# Nanobody variants against a coil containing protein

The nanobody covered a surface formed by a helix, the loop after it and neighboring strands of its target, a coil containing protein from unclassified Caudoviricetes. All structures and binding outcomes here were computed, and none was measured in an assay.

Target sequence: MSKEYTTEFVAGLLIRRQIRNALDCLIFRGEDITYHENRGWIDSTFTLKGNRTIVRAVFNTLQQHFE

Starting nanobody (VHH): QWQLVESGGGLVQAGGSLRLSCTASGFTVSSYIMGWYRQTAGNEREWVAFIARDGYIEYADSVKGRFTISRDNAKNTVYLQMNSLKPEDTAVYYCATIREIGGRYKTYGMYWGQGTPVTVSS

Modelled complex:
């Protein structure tokens, strides 16, 4: 069984809305993850929590999709 | 205070159509992901469709090609057009969004309307 896992990443002004939308879509479809966005002046820090395998897959997908 | 009010449910024969409406108050529908779930007796709620803030749309495989979600920002309303209805579409349909629900330790969860029942007879 995968352990509960937390990761953080920073997203700038240009992409943070898109990341927020993508995370909301994943949660709405039933992915067992949660997130928090700490919005700063020029960027946001996202904290992503859930099963390690799911969190890593979501993070890799977000990084690939928005790079 | 946030409120989601569903309407448009009812009794319809198989092959028929219904349009569900979900009017929001307390927030703007274009600022949040909006969507529909449904629940049959004795089962968990099942995802049906969503429309993202930027207009991206997805459907569950079981309804794809028959149901259409849309959004009218002027009326602050989301619609679910249900065509070619089948008896297995019988359920209570819930409008939903994702809302921050935690206080000190913020979490995200589904925020639901009251539901509108749909019965499809054969």
């Amino acid at each position: 069984m995968s352990k509960e896992y937390t990761t953080e990443f920073v997203a700038g002004l240009l992409i943070r809305r898109q990341i927020r939308n993508a995370l909301d879509c994943l949660i709405f479809r039933g992915e067992d993850i949660t997130y928090h966005e700490n919005r700063g002046w020029i960027d946001s820090t996202f904290t992503l929590k859930g099963n390690r395998t799911i969190v890593r897959a979501v993070f890799n997908t977000l990084q690939q999709h928005f790079e | 205070q946030w409120q989601l009010v569903e309407s448009g449910g009812g009794l319809v024969q198989a092959g028929g159509s219904l349009r569900l409406s979900c009017t929001a108050s307390g927030f703007t529908v274009s600022s949040y992901i909006m969507g529909w779930y449904r629940q049959t007796a004795g089962n968990e709620r099942e995802w049906v469709a969503f429309i993202a803030r930027d207009g991206y749309i997805e459907y569950a495989d079981s309804v794809k090609g028959r149901f259409t979600i849309s959004r009218d920002n002027a009326k602050n309303t989301v619609y679910l057009q249900m065509n070619s209805l089948k008896p297995e579409d019988t359920a209570v349909y819930y409008c939903a969004t994702i809302r921050e629900i935690g206080g000190r330790y913020k979490t995200y969860g589904m925020y639901w309307g009251q539901g509108t029942p749909v019965t499809v007879s054969s």

Residues are numbered sequentially along each chain, not by an antibody scheme. All mutations were in the binder, and each design was made from, and compared with, the best design so far.

Design 1. Ala96Phe, at the base of CDR3, was predicted to impair binding. Neither this variant nor the starting nanobody could be placed reliably on the target, so no contact explained the result.

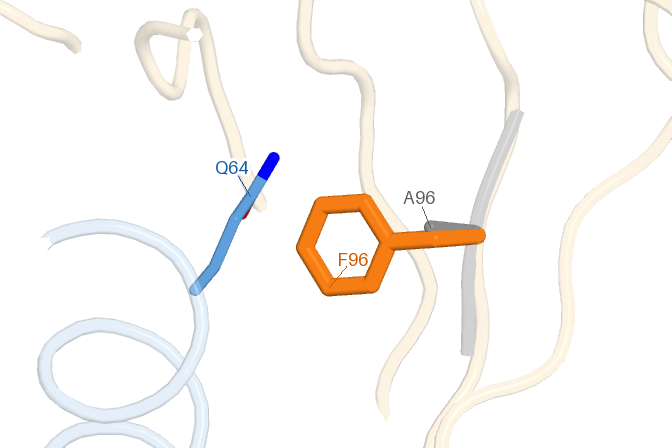
Ala96Phe near target Gln64, with the old binder overlaid on the new pose (old side chain gray, new one orange, target residues blue). Throughout, dashed lines are the polar contacts of just the one model drawn; the text goes by what most predictions agree on, which may be fewer bonds.

Design 2. Gly35Asp/Ala52Val/Tyr108Met, one mutation in each CDR, ranked worse. The binding mode remained uncertain, and the effects of the three mutations could not be separated.

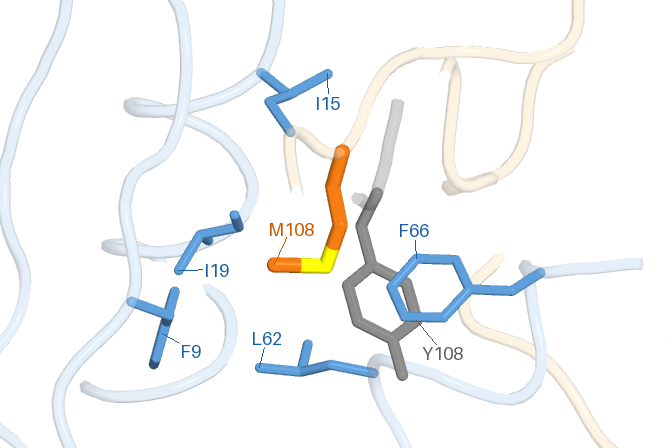
Tyr108Met with target Phe9, Ile15, Ile19, Leu62 and Phe66.

Design 3. Gly35His, in CDR1, was computed to be unfavorable. It put a ring where there had been no side chain, but without a dependable pose the cause was unclear.

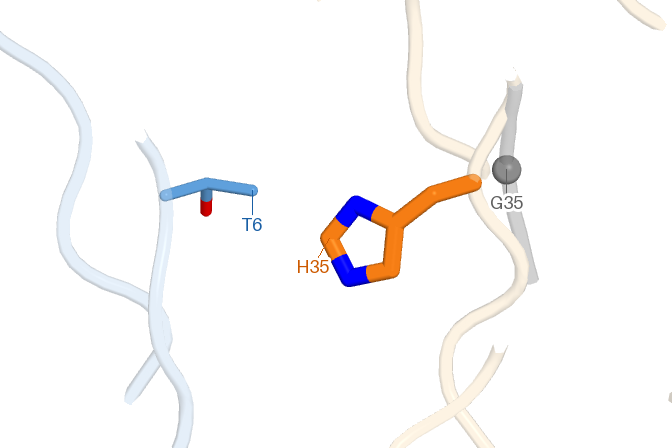
Gly35His with target Thr6.

Design 4. Arg104Tyr/Tyr108Arg, both in CDR3, gave a large predicted gain and replaced the start as the best design so far. The binder now had a defined pose, with its Tyr104 lying against target strand residues Thr34, Tyr35, His36 and Lys49. An aromatic ring plausibly suited this patch better than a positive charge beside the lysine. Binder Arg108 made no lasting contact with the target, although the paired mutations left open how much each contributed.

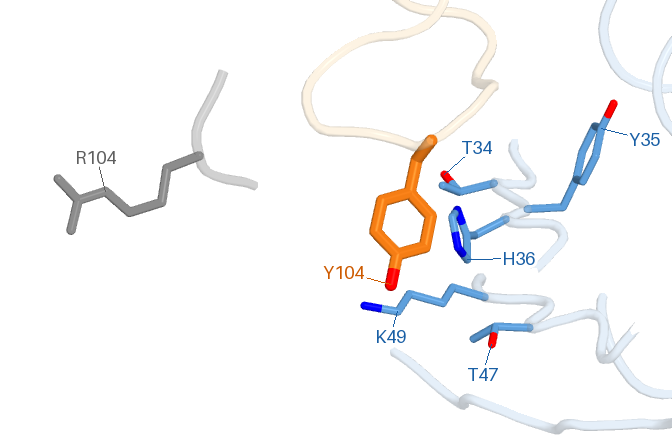
Arg104Tyr with target Thr34, Tyr35, His36, Thr47 and Lys49.

Design 5. Tyr105Gln, in CDR3, ranked far worse. Binder Tyr105 had rested against target Tyr35 and shared a backbone-to-backbone hydrogen bond with it. Glutamine kept neither interaction, and binder Phe50 also lost contact with target Arg29. Since glutamine has the same backbone groups, the ring probably helped hold CDR3 in position along the strand.

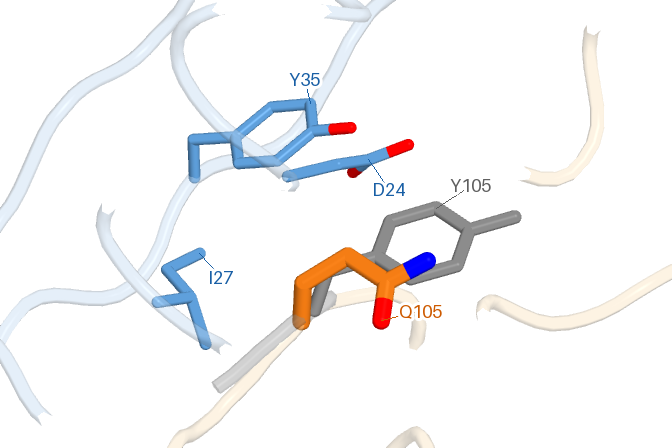
Tyr105Gln with target Asp24, Ile27 and Tyr35.

Design 6. Gly35Tyr brought a large predicted loss. Binder Gly35 had only grazed Phe28 on the target helix, and with tyrosine there the complex could no longer be modelled with confidence. The glycine likely left room that the target's ring needed.

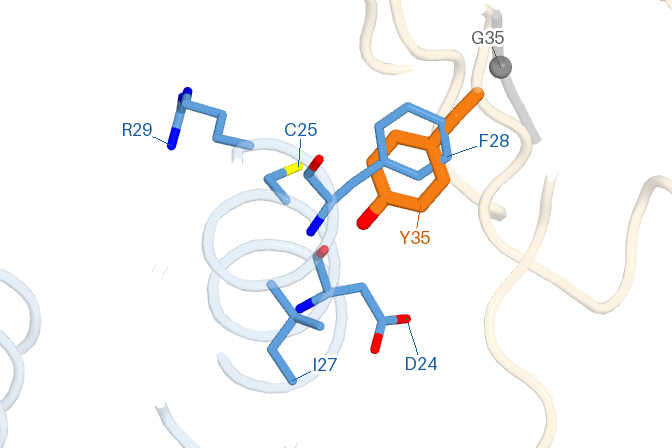
Gly35Tyr overlaid on the earlier pose, with target Asp24, Cys25, Ile27, Phe28 and Arg29.

Design 7. Tyr105Trp left predicted binding essentially unchanged and was not carried forward. Tryptophan preserved both the packing and the backbone hydrogen bond with target Tyr35, while contacts along the helix were exchanged: binder Phe50, for example, traded target Arg29 for Asp24. Set beside the glutamine result, this suggested that position 105 needed an aromatic side chain and could accept either of these two.

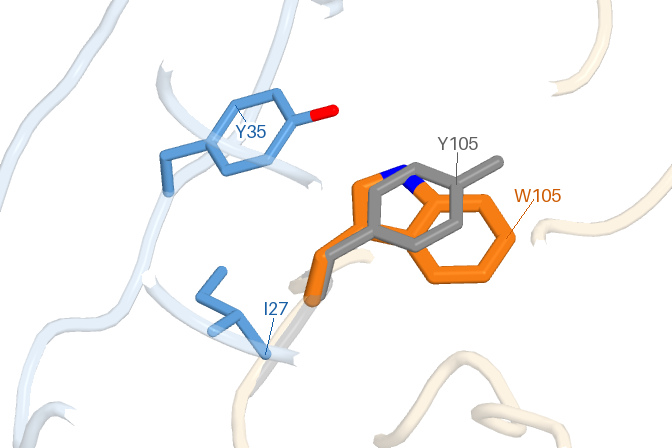
Tyr105Trp with target Ile27 and Tyr35.

Design 8. Lys106Ser/Thr107Ala/Met110Ile, all in CDR3, was predicted to improve binding and became the best design so far. Serine lay against target Thr34, as lysine had. Alanine gave up threonine's hydrogen bond to the backbone of target Glu31 and only brushed target Ile27 and Ile33. At binder position 110, packing against target Phe28 gave way to a faint contact with Ile27. These sparser contacts did not explain the gain, and no single mutation could be credited.

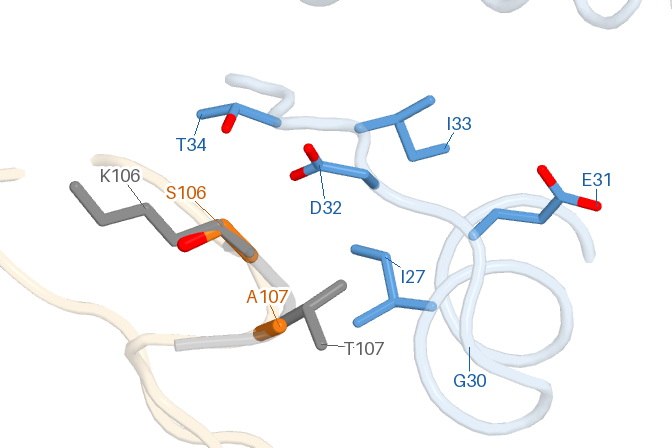
Lys106Ser/Thr107Ala with target Ile27 and Gly30 through Thr34.

Design 9. Ser106Trp was computed to be strongly unfavorable. Tryptophan met target Thr47 instead of Thr34. Binder Tyr104 lost its packing against target Tyr35 and Lys49, as did binder Asp54 against target Asn21. The bulky ring appeared to gain its own contact at the expense of the surrounding fit.

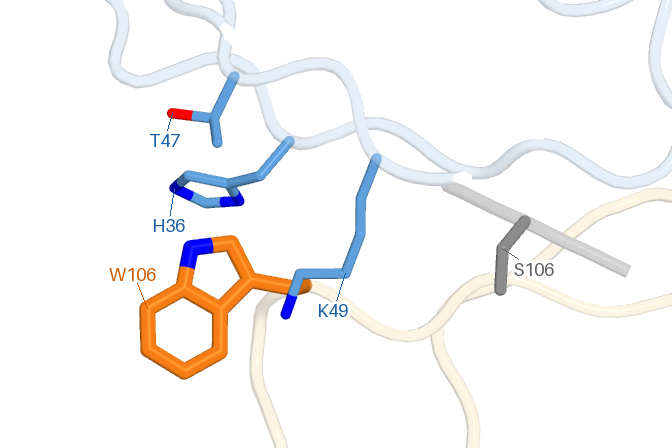
Ser106Trp with target His36, Thr47 and Lys49.

Design 10. Asp54Ser/Ala96Tyr/Ala107Val, spanning CDR2 and CDR3, ranked far worse. Serine kept the hydrogen bond to target Asn21 but lost the packing, tyrosine took alanine's place against target Phe28, and valine reached target Gly30. Binder Arg53 also gained a hydrogen bond to target Tyr35. Crowding of Phe28 by the new tyrosine was one plausible cause, though that mutation was not tested alone.

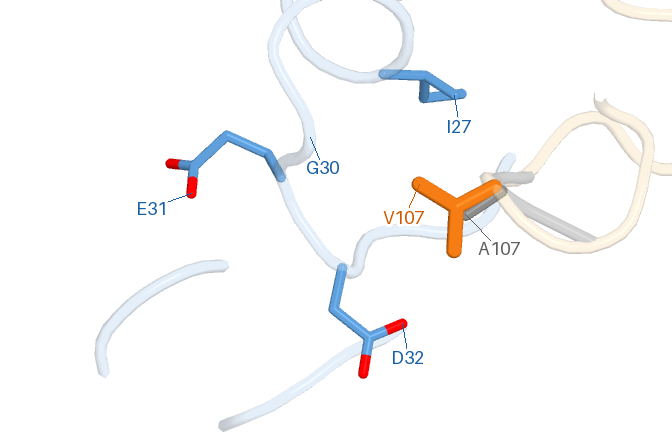
Ala107Val with target Ile27, Gly30, Glu31 and Asp32.

Design 11. Ala107Leu produced a predicted gain and was kept in the best design so far. Where alanine had scarcely reached the target, leucine nestled against target Ile27 on the helix and Gly30, Glu31 and Asp32 in the loop. The longer aliphatic side chain probably filled this corner, covering nonpolar surface without adding charge beside the two acidic residues.

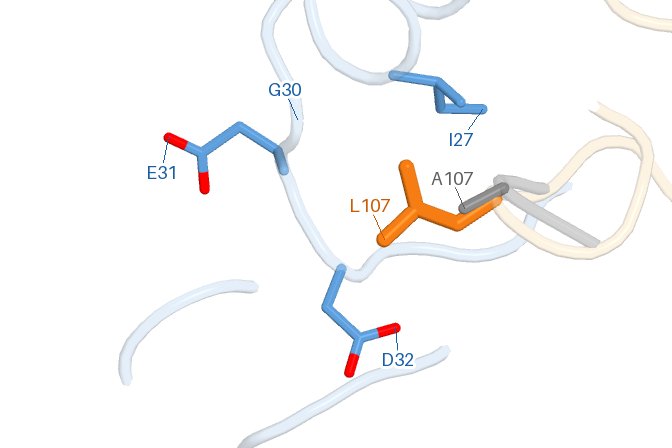
Ala107Leu with target Ile27, Gly30, Glu31 and Asp32.

Design 12. Ser106Asp/Leu107Tyr was predicted to impair binding. Aspartate stayed against target Thr34 and added a hydrogen bond to it, but tyrosine made only glancing contact with target Ile27 and Asp32. The flat ring may have fitted the corner less well than leucine, and the aspartate may also have carried a cost near the acidic loop.

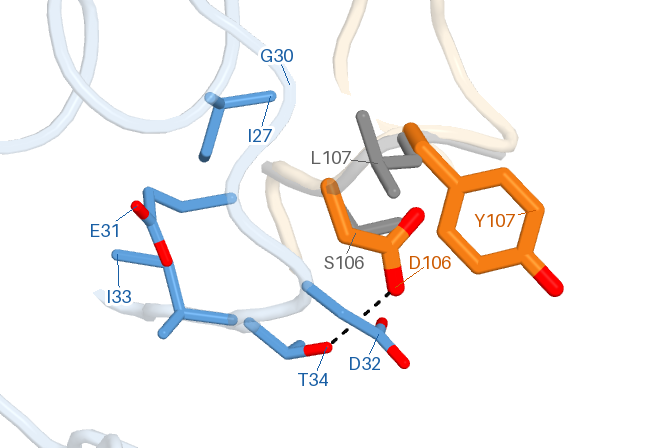
Ser106Asp/Leu107Tyr with target Ile27 and Gly30 through Thr34.

Design 13. Asp54Asn, in CDR2, ranked about level, and aspartate was retained. Asparagine still sat against target Asn21, now with a hydrogen bond involving the backbone, and binder Arg53 gained a backbone hydrogen bond to the same residue. A negative charge at position 54 therefore seemed dispensable.

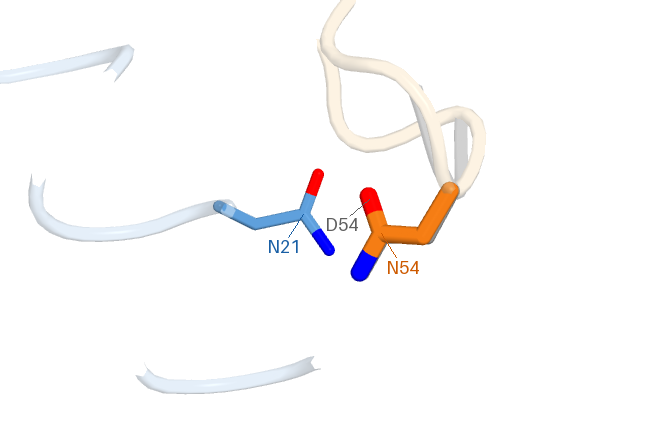
Asp54Asn with target Asn21.

Design 14. Gly35Trp/Ile98Leu/Gly103Trp, in CDR1 and CDR3, led to a large predicted loss. Binder Trp35 pressed against target Cys25 and Phe28, Leu98 kept isoleucine's contacts with target Asp24, Ile27 and Phe28, and Trp103 added packing to the existing backbone hydrogen bond with target His36. However, the pose shifted, separating binder Ile33 from target Cys25 and Phe28, and binder Trp47 from Phe28. Bulk at position 35 was the likeliest cause, given that aspartate, histidine and tyrosine there had all appeared in designs that ranked worse.

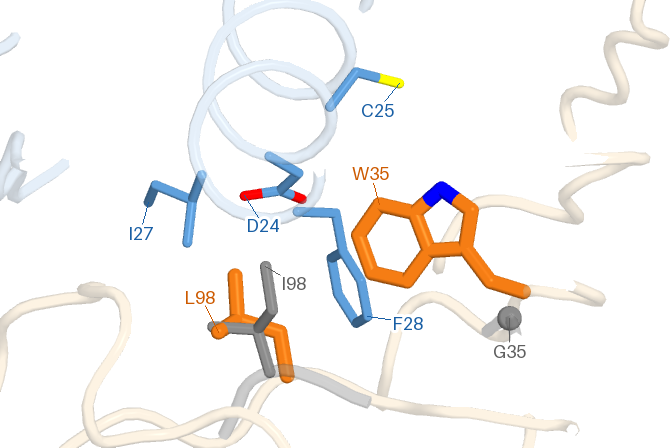
Gly35Trp/Ile98Leu with target Asp24, Cys25, Ile27 and Phe28.

Design 15. Tyr56Trp/Leu107Asp was computed to be unfavorable. In CDR2, tryptophan made less contact with target Cys25 than tyrosine had. In CDR3, aspartate gave up leucine's packing and placed a negative charge close to target Asp32. Both repulsion and poorer packing could have contributed.

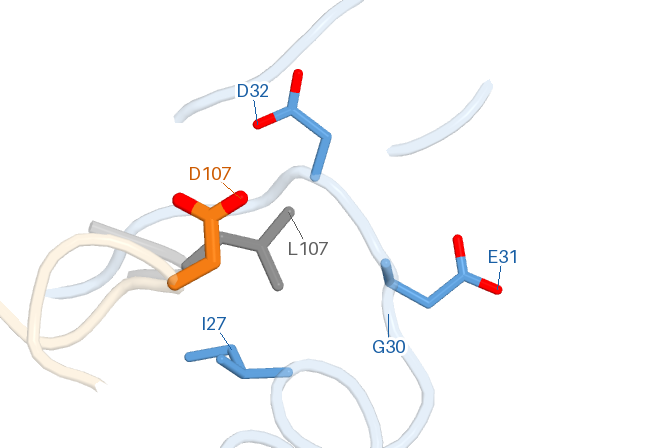
Leu107Asp with target Ile27, Gly30, Glu31 and Asp32.

Design 16. Ile57Thr/Ile98Val/Leu107Ala ranked worse. Position 57, in CDR2, had no persistent target contact before or after. Valine kept target Ile27 but no longer reached Asp24 or Phe28, and alanine kept only target Gly30. Other contacts along the helix were rearranged, with some gained and some lost. Shortening the two CDR3 side chains probably left the interface underfilled, consistent with design 11.

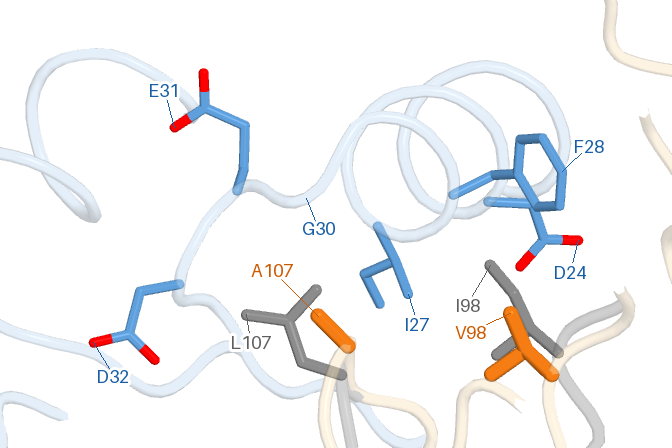
Ile98Val/Leu107Ala with target Asp24, Ile27, Phe28, Gly30, Glu31 and Asp32.

The best design overall was design 11, which differed from the start by Arg104Tyr/Lys106Ser/Thr107Leu/Tyr108Arg/Met110Ile. It ranked far better than the starting nanobody, and its interface was predicted with confidence.

Final sequence: QWQLVESGGGLVQAGGSLRLSCTASGFTVSSYIMGWYRQTAGNEREWVAFIARDGYIEYADSVKGRFTISRDNAKNTVYLQMNSLKPEDTAVYYCATIREIGGYYSLRGIYWGQGTPVTVSS

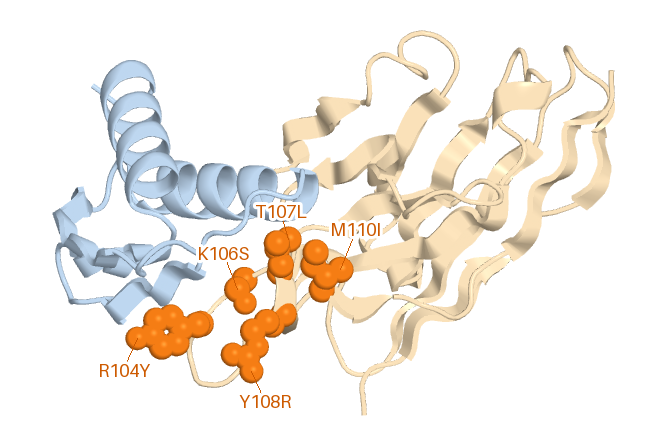
The final complex, with the target pale blue, the binder pale orange and the side chains that differ from the start as orange spheres.

On the target helix, the predictions favored a hydrophobic pocket around Phe28, built from binder Ile33, Tyr37, Trp47, Phe50, Ala96 and Ile98, with Gly35 apparently leaving space for the ring. Beside it, binder Tyr56 covered target Cys25. Polar contacts lined the edge: binder Arg53 and Glu58 formed salt bridges with target Asp24 and Arg29, respectively, and either aspartate or asparagine at binder position 54 engaged target Asn21.

Along the target's strand and loop, they favored a CDR3 with backbone hydrogen bonds to target Tyr35 and His36. That CDR3 carried tyrosine at 104, an aromatic residue at 105, a small residue such as serine at 106 and leucine at 107. The clearest things to avoid were bulk at binder positions 35 and 106 and loss of the ring at 105. Less direct evidence also weighed against an aromatic residue at 96, a shorter side chain at 98, and tyrosine or a negative charge at 107.